Designing a nanobody against a Nocardioides Asp23/Gls24 family protein

The target is an Asp23/Gls24 family envelope stress response protein from Nocardioides: MSSPPSSPTTPADAAGSEPADRVAAAVLAVAGVDGLHGGAHGEVATYLPGRRVVGVRLRDPGCAVHVVLAWGVPIAGTAELVRRAVNGLVAGPVDVTIEDVSPPTVPAGPAS

The starting nanobody (VHH) is: DVQLVESGGGLVQPGGSLRLSCAASGFTFSIPVWGWFRQAPGKEREFIGAIDLRLGEIFYAVSVKGRFTISRDNSKNTLYLQMNSLRPEDTAVYYCAAHVGGRSRWSPPSNYWGQGTLVTVSS

Predicted starting complex, target first:
Amino acid sequence: MSSPPSSPTTPADAAGSEPADRVAAAVLAVAGVDGLHGGAHGEVATYLPGRRVVGVRLRDPGCAVHVVLAWGVPIAGTAELVRRAVNGLVAGPVDVTIEDVSPPTVPAGPAS
Amino acid sequence: DVQLVESGGGLVQPGGSLRLSCAASGFTFSIPVWGWFRQAPGKEREFIGAIDLRLGEIFYAVSVKGRFTISRDNSKNTLYLQMNSLRPEDTAVYYCAAHVGGRSRWSPPSNYWGQGTLVTVSS
């Protein structure tokens, strides 16, 4: 990984314009998704020049996405929302895998 | 007092089995989401699996699917984790966790942790 060059603001500095970038952004926008996950061995990604999009594998056709969910969200329901969000961007079957669930934080609550 | 207390940890050889328990007290109703996490030394807590009564389903992390089984005994208000085919990578402190949704729109959800039970898998 290299530092980005010091340069004027460029029109390509948004969330990226590649199809995998758009899929990743859509996945991360779903309520209850805490992140994308590269699989047990980092094998789930789309490789681009000088970088990779973790947790998104584009297929021909379709797409696989691997996610981390927040503790307490409806797991199957949230996975379905992810699938629908990606289906708006990619033709063909969309496979959603829940790799991990973020641990809960303990609120300052009545138990203490 | 609302408490979760894990038990059943210990030393086991690779390929062995162990059953953990998580006893809940101070709750007056069934816990809607109840599950297990673990934490190996120097690592973040990792989700193992959970029962989600709102969906009627049990979910497992990919790393343990097929080897670990979650069950509960409502009469004892206890959650179990049956661990089979244990590997040295399963060595960790195992934590029980509960999620209780807010009772109204003015009550936030509450999360509870147990104190943990150590499992060591070593030849």

The site on the target includes loop residues W71, G72, E99, P103 and P104, helix residues I75 and A76, and strand residues I98, D100 and V101. The starting nanobody reaches it with all three CDRs and with framework residues F37, F47 and W113. Numbering runs sequentially along each chain and does not follow an antibody scheme.

Every structure and every effect on binding described here is computed, not measured. Each trial makes one or more substitutions in the working design, meaning the best nanobody so far.

1. Three substitutions go in together: A to W at position 50 in CDR2, and A to F at position 97 and P to M at position 109 in CDR3. They are predicted to destabilize the complex severely. Both alanines originally lie against target W71, while binder P109 makes no consistent contact. The variant cannot be placed reliably on the target. Two large rings replacing methyl groups probably crowd the target tryptophan, though the trial does not separate the three changes.

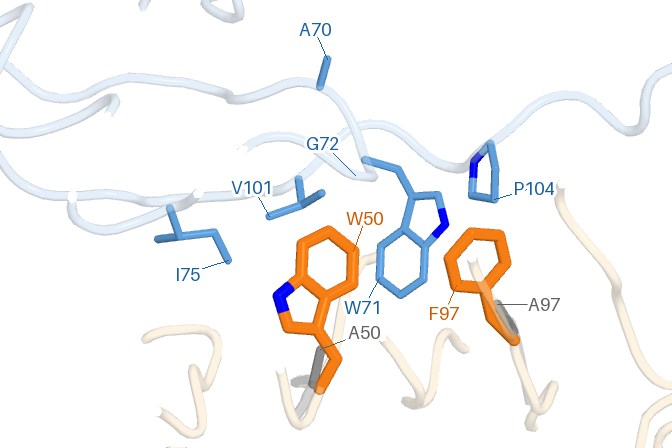
A to W at position 50 and A to F at position 97, overlaid on the earlier pose near target W71, I75 and P104, with old side chains gray, new ones orange and target residues blue. Only one of the repeated predictions is pictured each time, with dashes for its possible hydrogen bonds; the text counts only contacts that most of the models share.

2. Changing F to R at position 59, in CDR2, is expected to give a weaker binder. The phenylalanine rests on target I75 and A76, and with arginine there is no dependable model of the complex. A likely explanation is that this nonpolar patch offers a charged group nothing in exchange for the water it must shed. The starting sequence remains the working design.

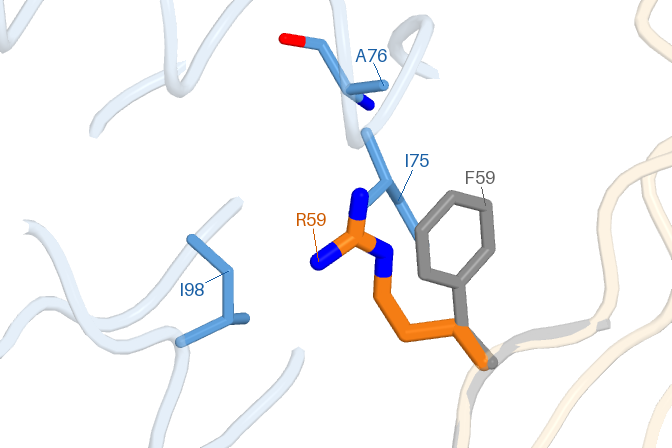
F to R at position 59, overlaid on the earlier pose beside target I75, A76 and I98.

3. With A to W at position 97 as the only substitution, predicted affinity falls sharply. The CDR3 alanine touches target W71, whereas the variant has no well-defined binding mode. Bulk at this one position is therefore enough to disrupt the model, presumably because it takes space the target's tryptophan needs.

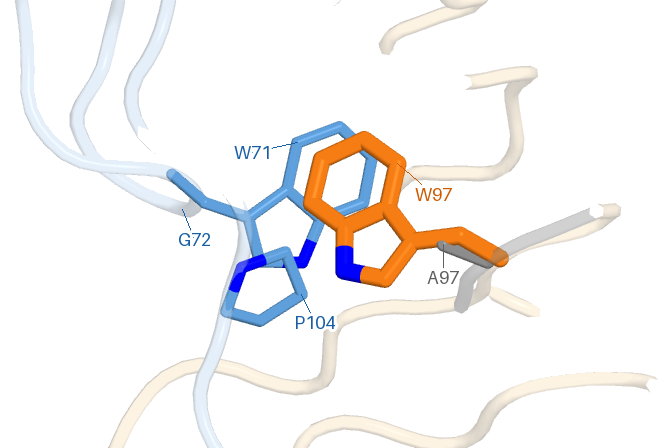
A to W at position 97, overlaid on the earlier pose with target W71, G72 and P104.

4. The substitution F to L at position 59 is computed to be favorable. Where phenylalanine meets target I75 and A76, leucine meets target I75 and I98. Elsewhere, binder E57 gains a hydrogen bond to the backbone of target A76, and binder F47 loses its backbone hydrogen bond to target D100. Leucine preserves the hydrophobic character that arginine removed, and its smaller, branched shape may fit better against the two isoleucines. L59 joins the working design.

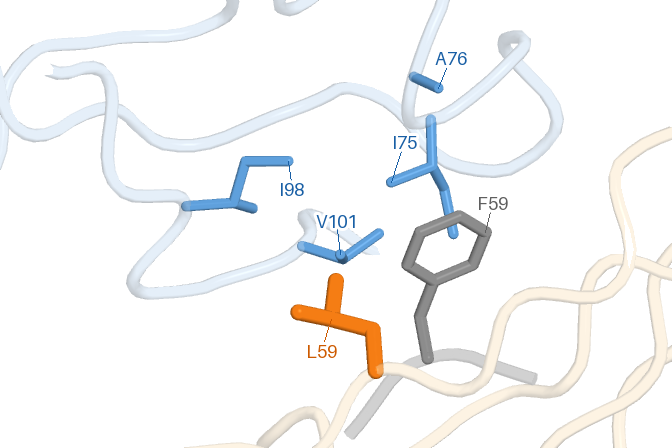
F to L at position 59, with target I75, A76, I98 and V101.

5. Predicted affinity falls with R to N at position 54, in CDR2. In the working design, the arginine donates a hydrogen bond to the backbone of target G72, while the much shorter asparagine makes no lasting contact. The missing bond may contribute, but one replacement cannot establish that it is the cause. R54 stays.

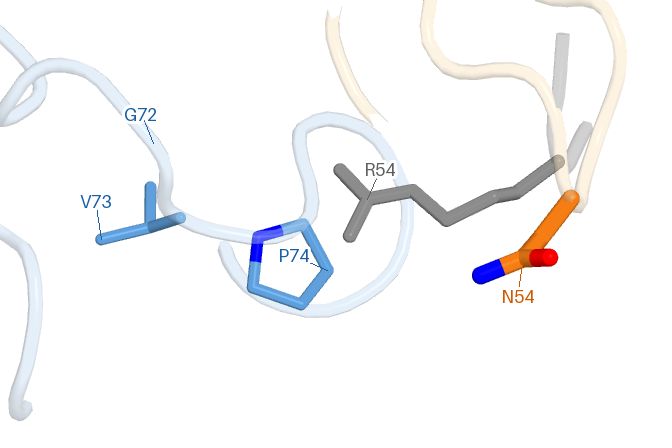
R to N at position 54, near target G72, V73 and P74.

6. This trial combines V to L at position 33 in CDR1, L to A at position 55 in CDR2, and N to D at position 111 in CDR3. The result is expected to be a stronger binder. L33 keeps valine's contact with target W71 and also reaches G72. Position 55 only grazes target A76 before and after. D111, like the asparagine, hydrogen bonds to target W71 and lies against P104, while binder W113 loses contact with target P103. Leucine's extra reach could help, as could a carboxylate's strength as an acceptor for the indole NH, but neither is tested alone. All three substitutions are carried forward.

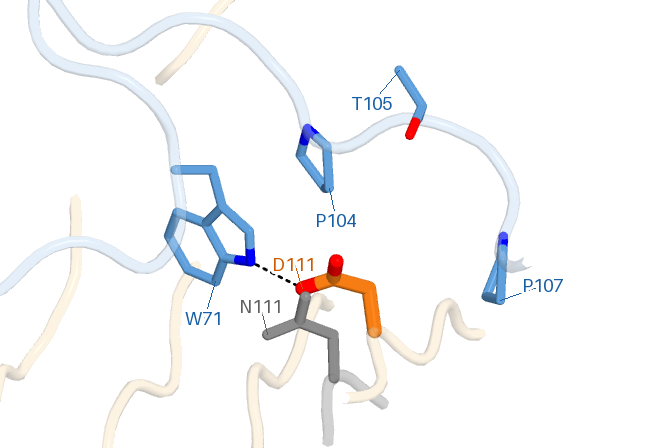
N to D at position 111, with target W71, P104, T105 and P107.

7. Next come L to I at position 33, A to M at position 50 and A to K at position 97, which together are computed to be highly unfavorable. I33 still touches target W71 and G72. M50 and K97 both keep contact with target W71, adding I75 and P104 respectively. Binder F47 gains contact with target D100, but binder R54 loses its hydrogen bonds to the backbone of target G72 and V73. Added contacts evidently need not mean a better fit. A long, charged lysine in alanine's place is a reasonable suspect given trial 3, although the other substitutions may share the blame.

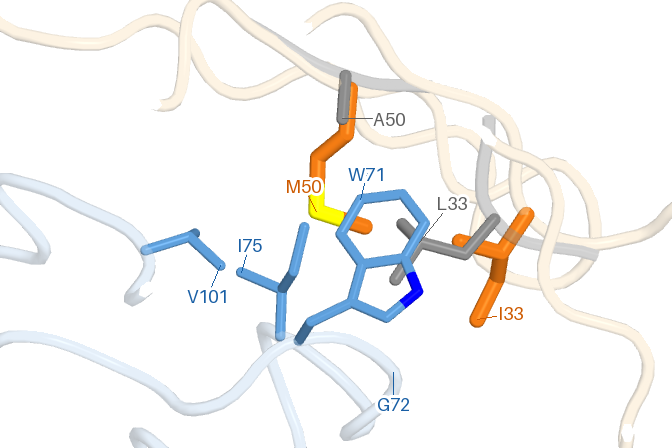
L to I at position 33 and A to M at position 50, with target W71, G72, I75 and V101.

8. Substituting D to I at position 111 is predicted to destabilize the complex greatly. Isoleucine retains the contact with target P104, but its hydrocarbon side chain cannot make aspartate's hydrogen bond to target W71. As this is the only substitution, it suggests that the tryptophan needs a polar partner here as well as nonpolar surfaces around its ring. D111 is kept.

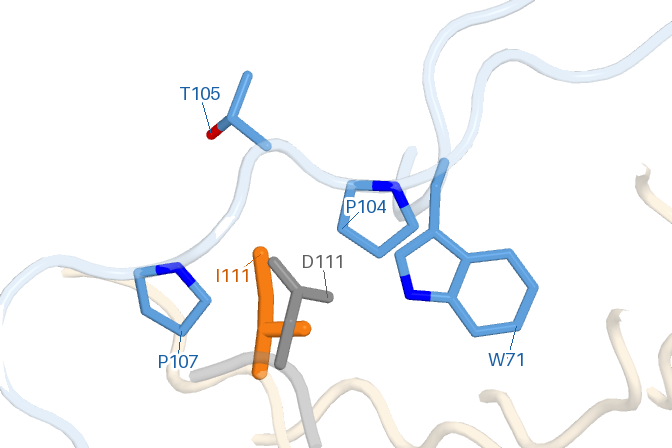
D to I at position 111, beside target W71, P104, T105 and P107.

9. The substitutions are E to I at position 57 in CDR2, plus G to E at position 101 and R to E at position 105 in CDR3. Predicted affinity is essentially unchanged. I57 adds target I75 to the A76 contact that glutamate already makes, and neither CDR3 position engages the target consistently in either form. These positions seem tolerant, unless opposing effects cancel. The working design stays as it is.

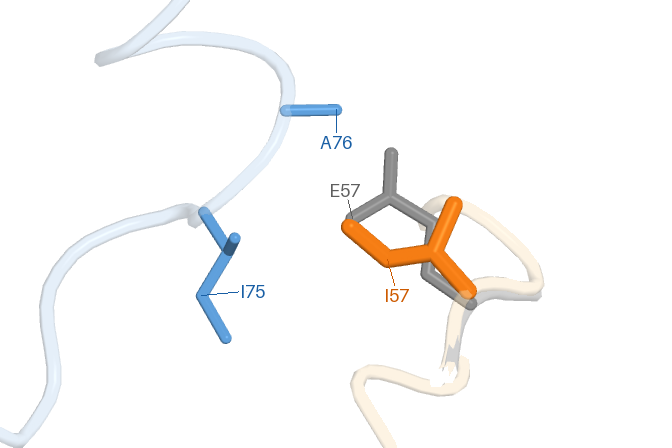
E to I at position 57, with target I75 and A76.

10. A nanobody with D to L at position 52, in CDR2, is expected to be a much weaker binder. The aspartate hydrogen bonds to the backbone of target I75, and the leucine variant yields no trustworthy bound arrangement. Leucine is roughly similar in shape but cannot accept a hydrogen bond, so the loss of polar character is the likely problem.

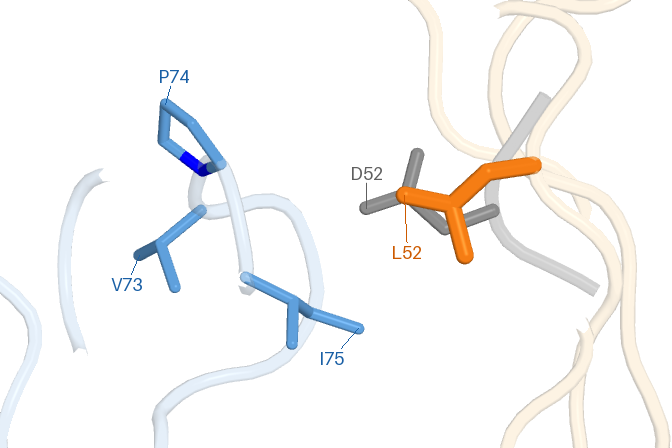
D to L at position 52, near target V73, P74 and I75.

11. For A to H at position 97, predicted affinity falls steeply. Histidine keeps alanine's contact with target W71 and forms its own hydrogen bond to it, while binder D111 loses that bond. Binder V62 also picks up contact with target E99. The histidine appears to displace a better partner for the tryptophan while adding bulk where there is little room. A new hydrogen bond has to be weighed against whatever it replaces.

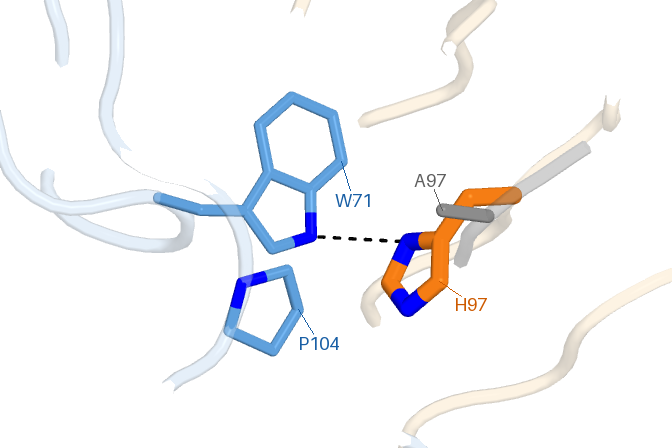
A to H at position 97, with target W71 and P104.

12. Reversing a charge, R to E at position 54, is computed to be about neutral. Arginine's hydrogen bonds to the backbone of target G72 and V73 disappear, glutamate finds no regular partner, and binder E57 no longer rests against target A76. Those arginine bonds thus look dispensable, which cautions against a simple reading of trial 5. The working design has changed since then, and the contacts do not explain why glutamate is tolerated when asparagine was not. R54 is retained.

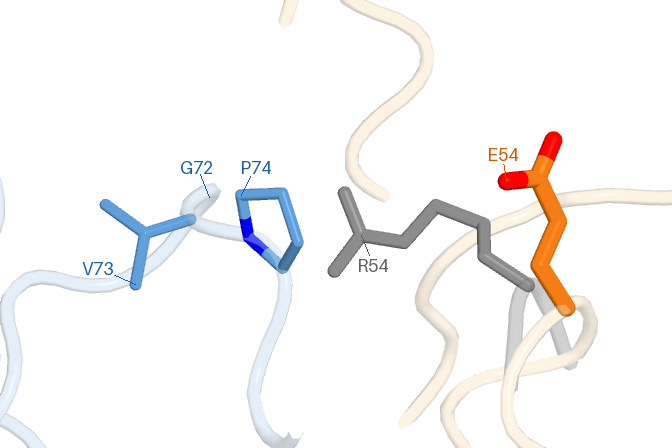
R to E at position 54, beside target G72, V73 and P74.

13. In CDR3, A to I at position 98 is predicted to stabilize the complex. Both side chains make only marginal contact with target W71, so direct packing does not account for the gain. The differences lie elsewhere: binder V62 gains contact with target E99, and binder A97 eases away from target W71. Isoleucine may adjust the base of CDR3 or the way the nanobody sits, but that is an inference. The substitution enters the working design.

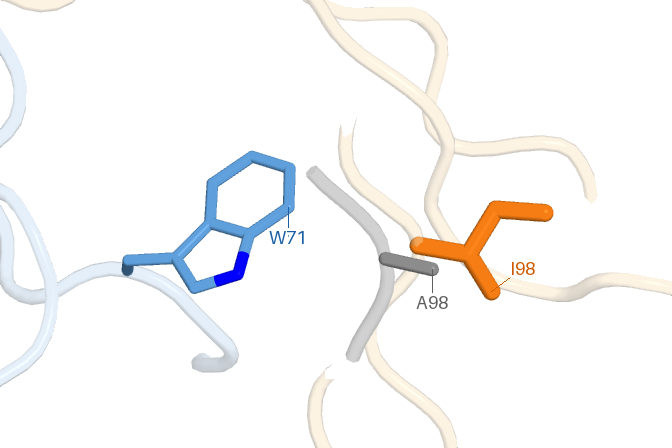
A to I at position 98, with target W71.

14. Made together, D to S at position 52, A to M at position 97 and H to F at position 99 are computed to be very unfavorable. Beforehand, binder D52 lies against target I75, binder A97 just brushes target W71, and H99 in CDR3 contacts target W71 and G72. Afterward the binding geometry is too uncertain to read. Earlier single substitutions make positions 52 and 97 plausible culprits, so little can be concluded about phenylalanine at 99.

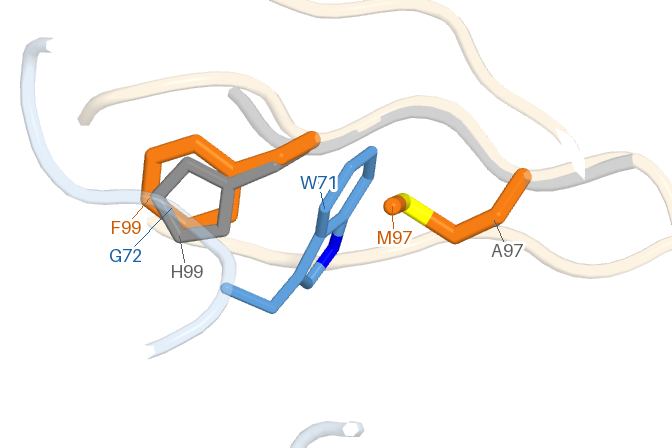
H to F at position 99 and A to M at position 97, overlaid on the earlier pose near target W71 and G72.

15. Introducing G to D at position 35, in CDR1, is predicted to destabilize the complex by a wide margin. The glycine is only just in contact with target W71, and the variant settles into no convincing position. Aspartate probably forces both volume and charge into a tight space near the ring. A residue with almost no contact can still matter for the room it leaves.

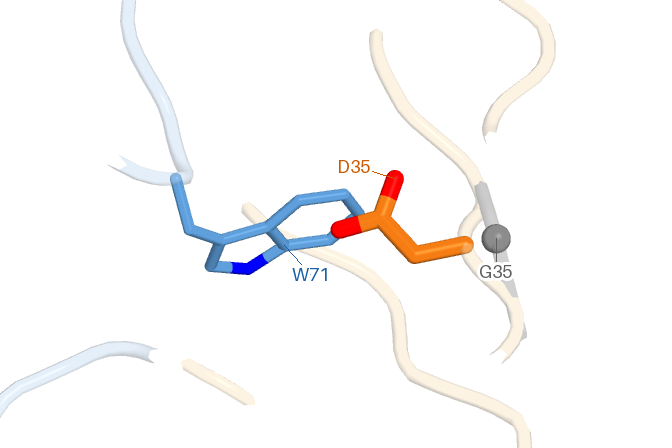
G to D at position 35, overlaid on the earlier pose beside target W71.

16. With D to M at position 52, the design is expected to be a far weaker binder. Aspartate sits against target I75 in the working design, while the methionine variant cannot be positioned with any certainty. Flexible methionine fails as branched leucine did, which supports a preference for a short polar group near the target backbone, even though the neighboring target side chain is hydrophobic.

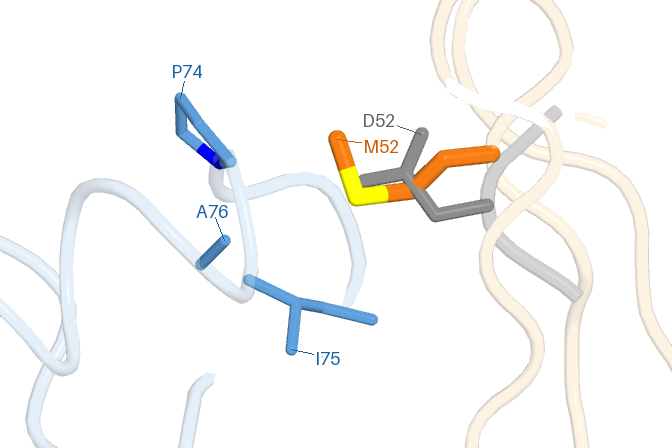
D to M at position 52, with target P74, I75 and A76.

17. After L to N at position 33, predicted affinity falls a long way. Asparagine touches target W71 and G72 just as leucine does, but the surroundings shift. Binder A97 regains contact with target W71 while binder F47 loses it, binder E57 loses its hydrogen bond to the backbone of target A76, and binder V62 leaves target E99. A polar amide is probably a poor cover for the indole ring, despite being close to leucine in size. L33 stays.

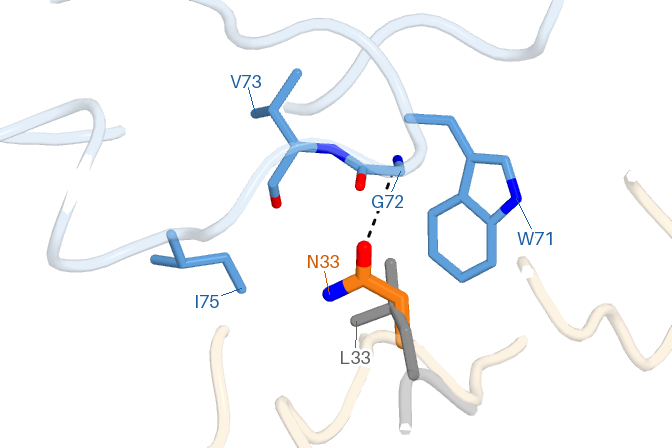
L to N at position 33, with target W71, G72, V73 and I75.

The best design overall is the one from trial 13: DVQLVESGGGLVQPGGSLRLSCAASGFTFSIPLWGWFRQAPGKEREFIGAIDLRAGEILYAVSVKGRFTISRDNSKNTLYLQMNSLRPEDTAVYYCAIHVGGRSRWSPPSDYWGQGTLVTVSS

It carries V to L at position 33, L to A at position 55, F to L at position 59, A to I at position 98 and N to D at position 111. It is expected to be a much stronger binder than the starting nanobody, and its interface is modelled with confidence.

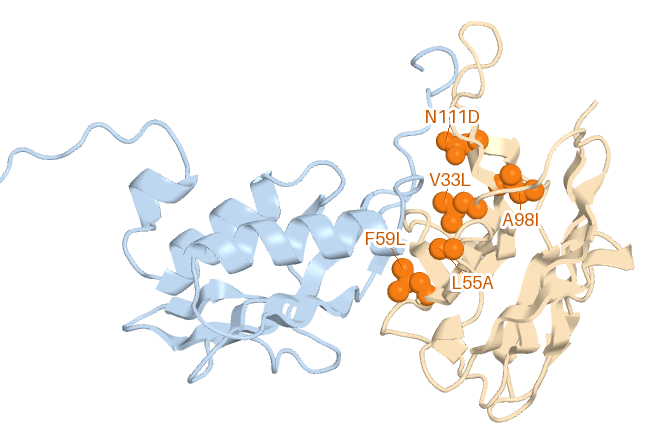
The whole final complex, with the target pale blue, the binder pale orange and side chains that differ from the start as orange spheres.

Above all, the predictions favor a fitted pocket for target W71. Binder L33, F37, F47, A50 and H99 line it, and D111 supplies a hydrogen bond. Position 33 does best with a nonpolar side chain, position 111 with a hydrogen bond acceptor, and positions 35 and 97 when left as glycine and alanine. Isoleucine at binder position 98 helps, apparently indirectly.

Around target I75 and A76, the predictions favor aspartate at binder position 52 and leucine at 59, which also reaches target I98. Binder E57 hydrogen bonds to the target backbone there but seems replaceable. The framework completes the modelled interface, although none of these residues was varied: F47 meets target D100 and V101, V62 meets target A40 and E99, and F37 and W113 meet target P103 and P104. The changes to avoid, on these predictions, are bulk at binder position 97, aspartate at 35, a polar amide at 33, arginine at 59, and hydrophobic replacements for the aspartates at 52 and 111.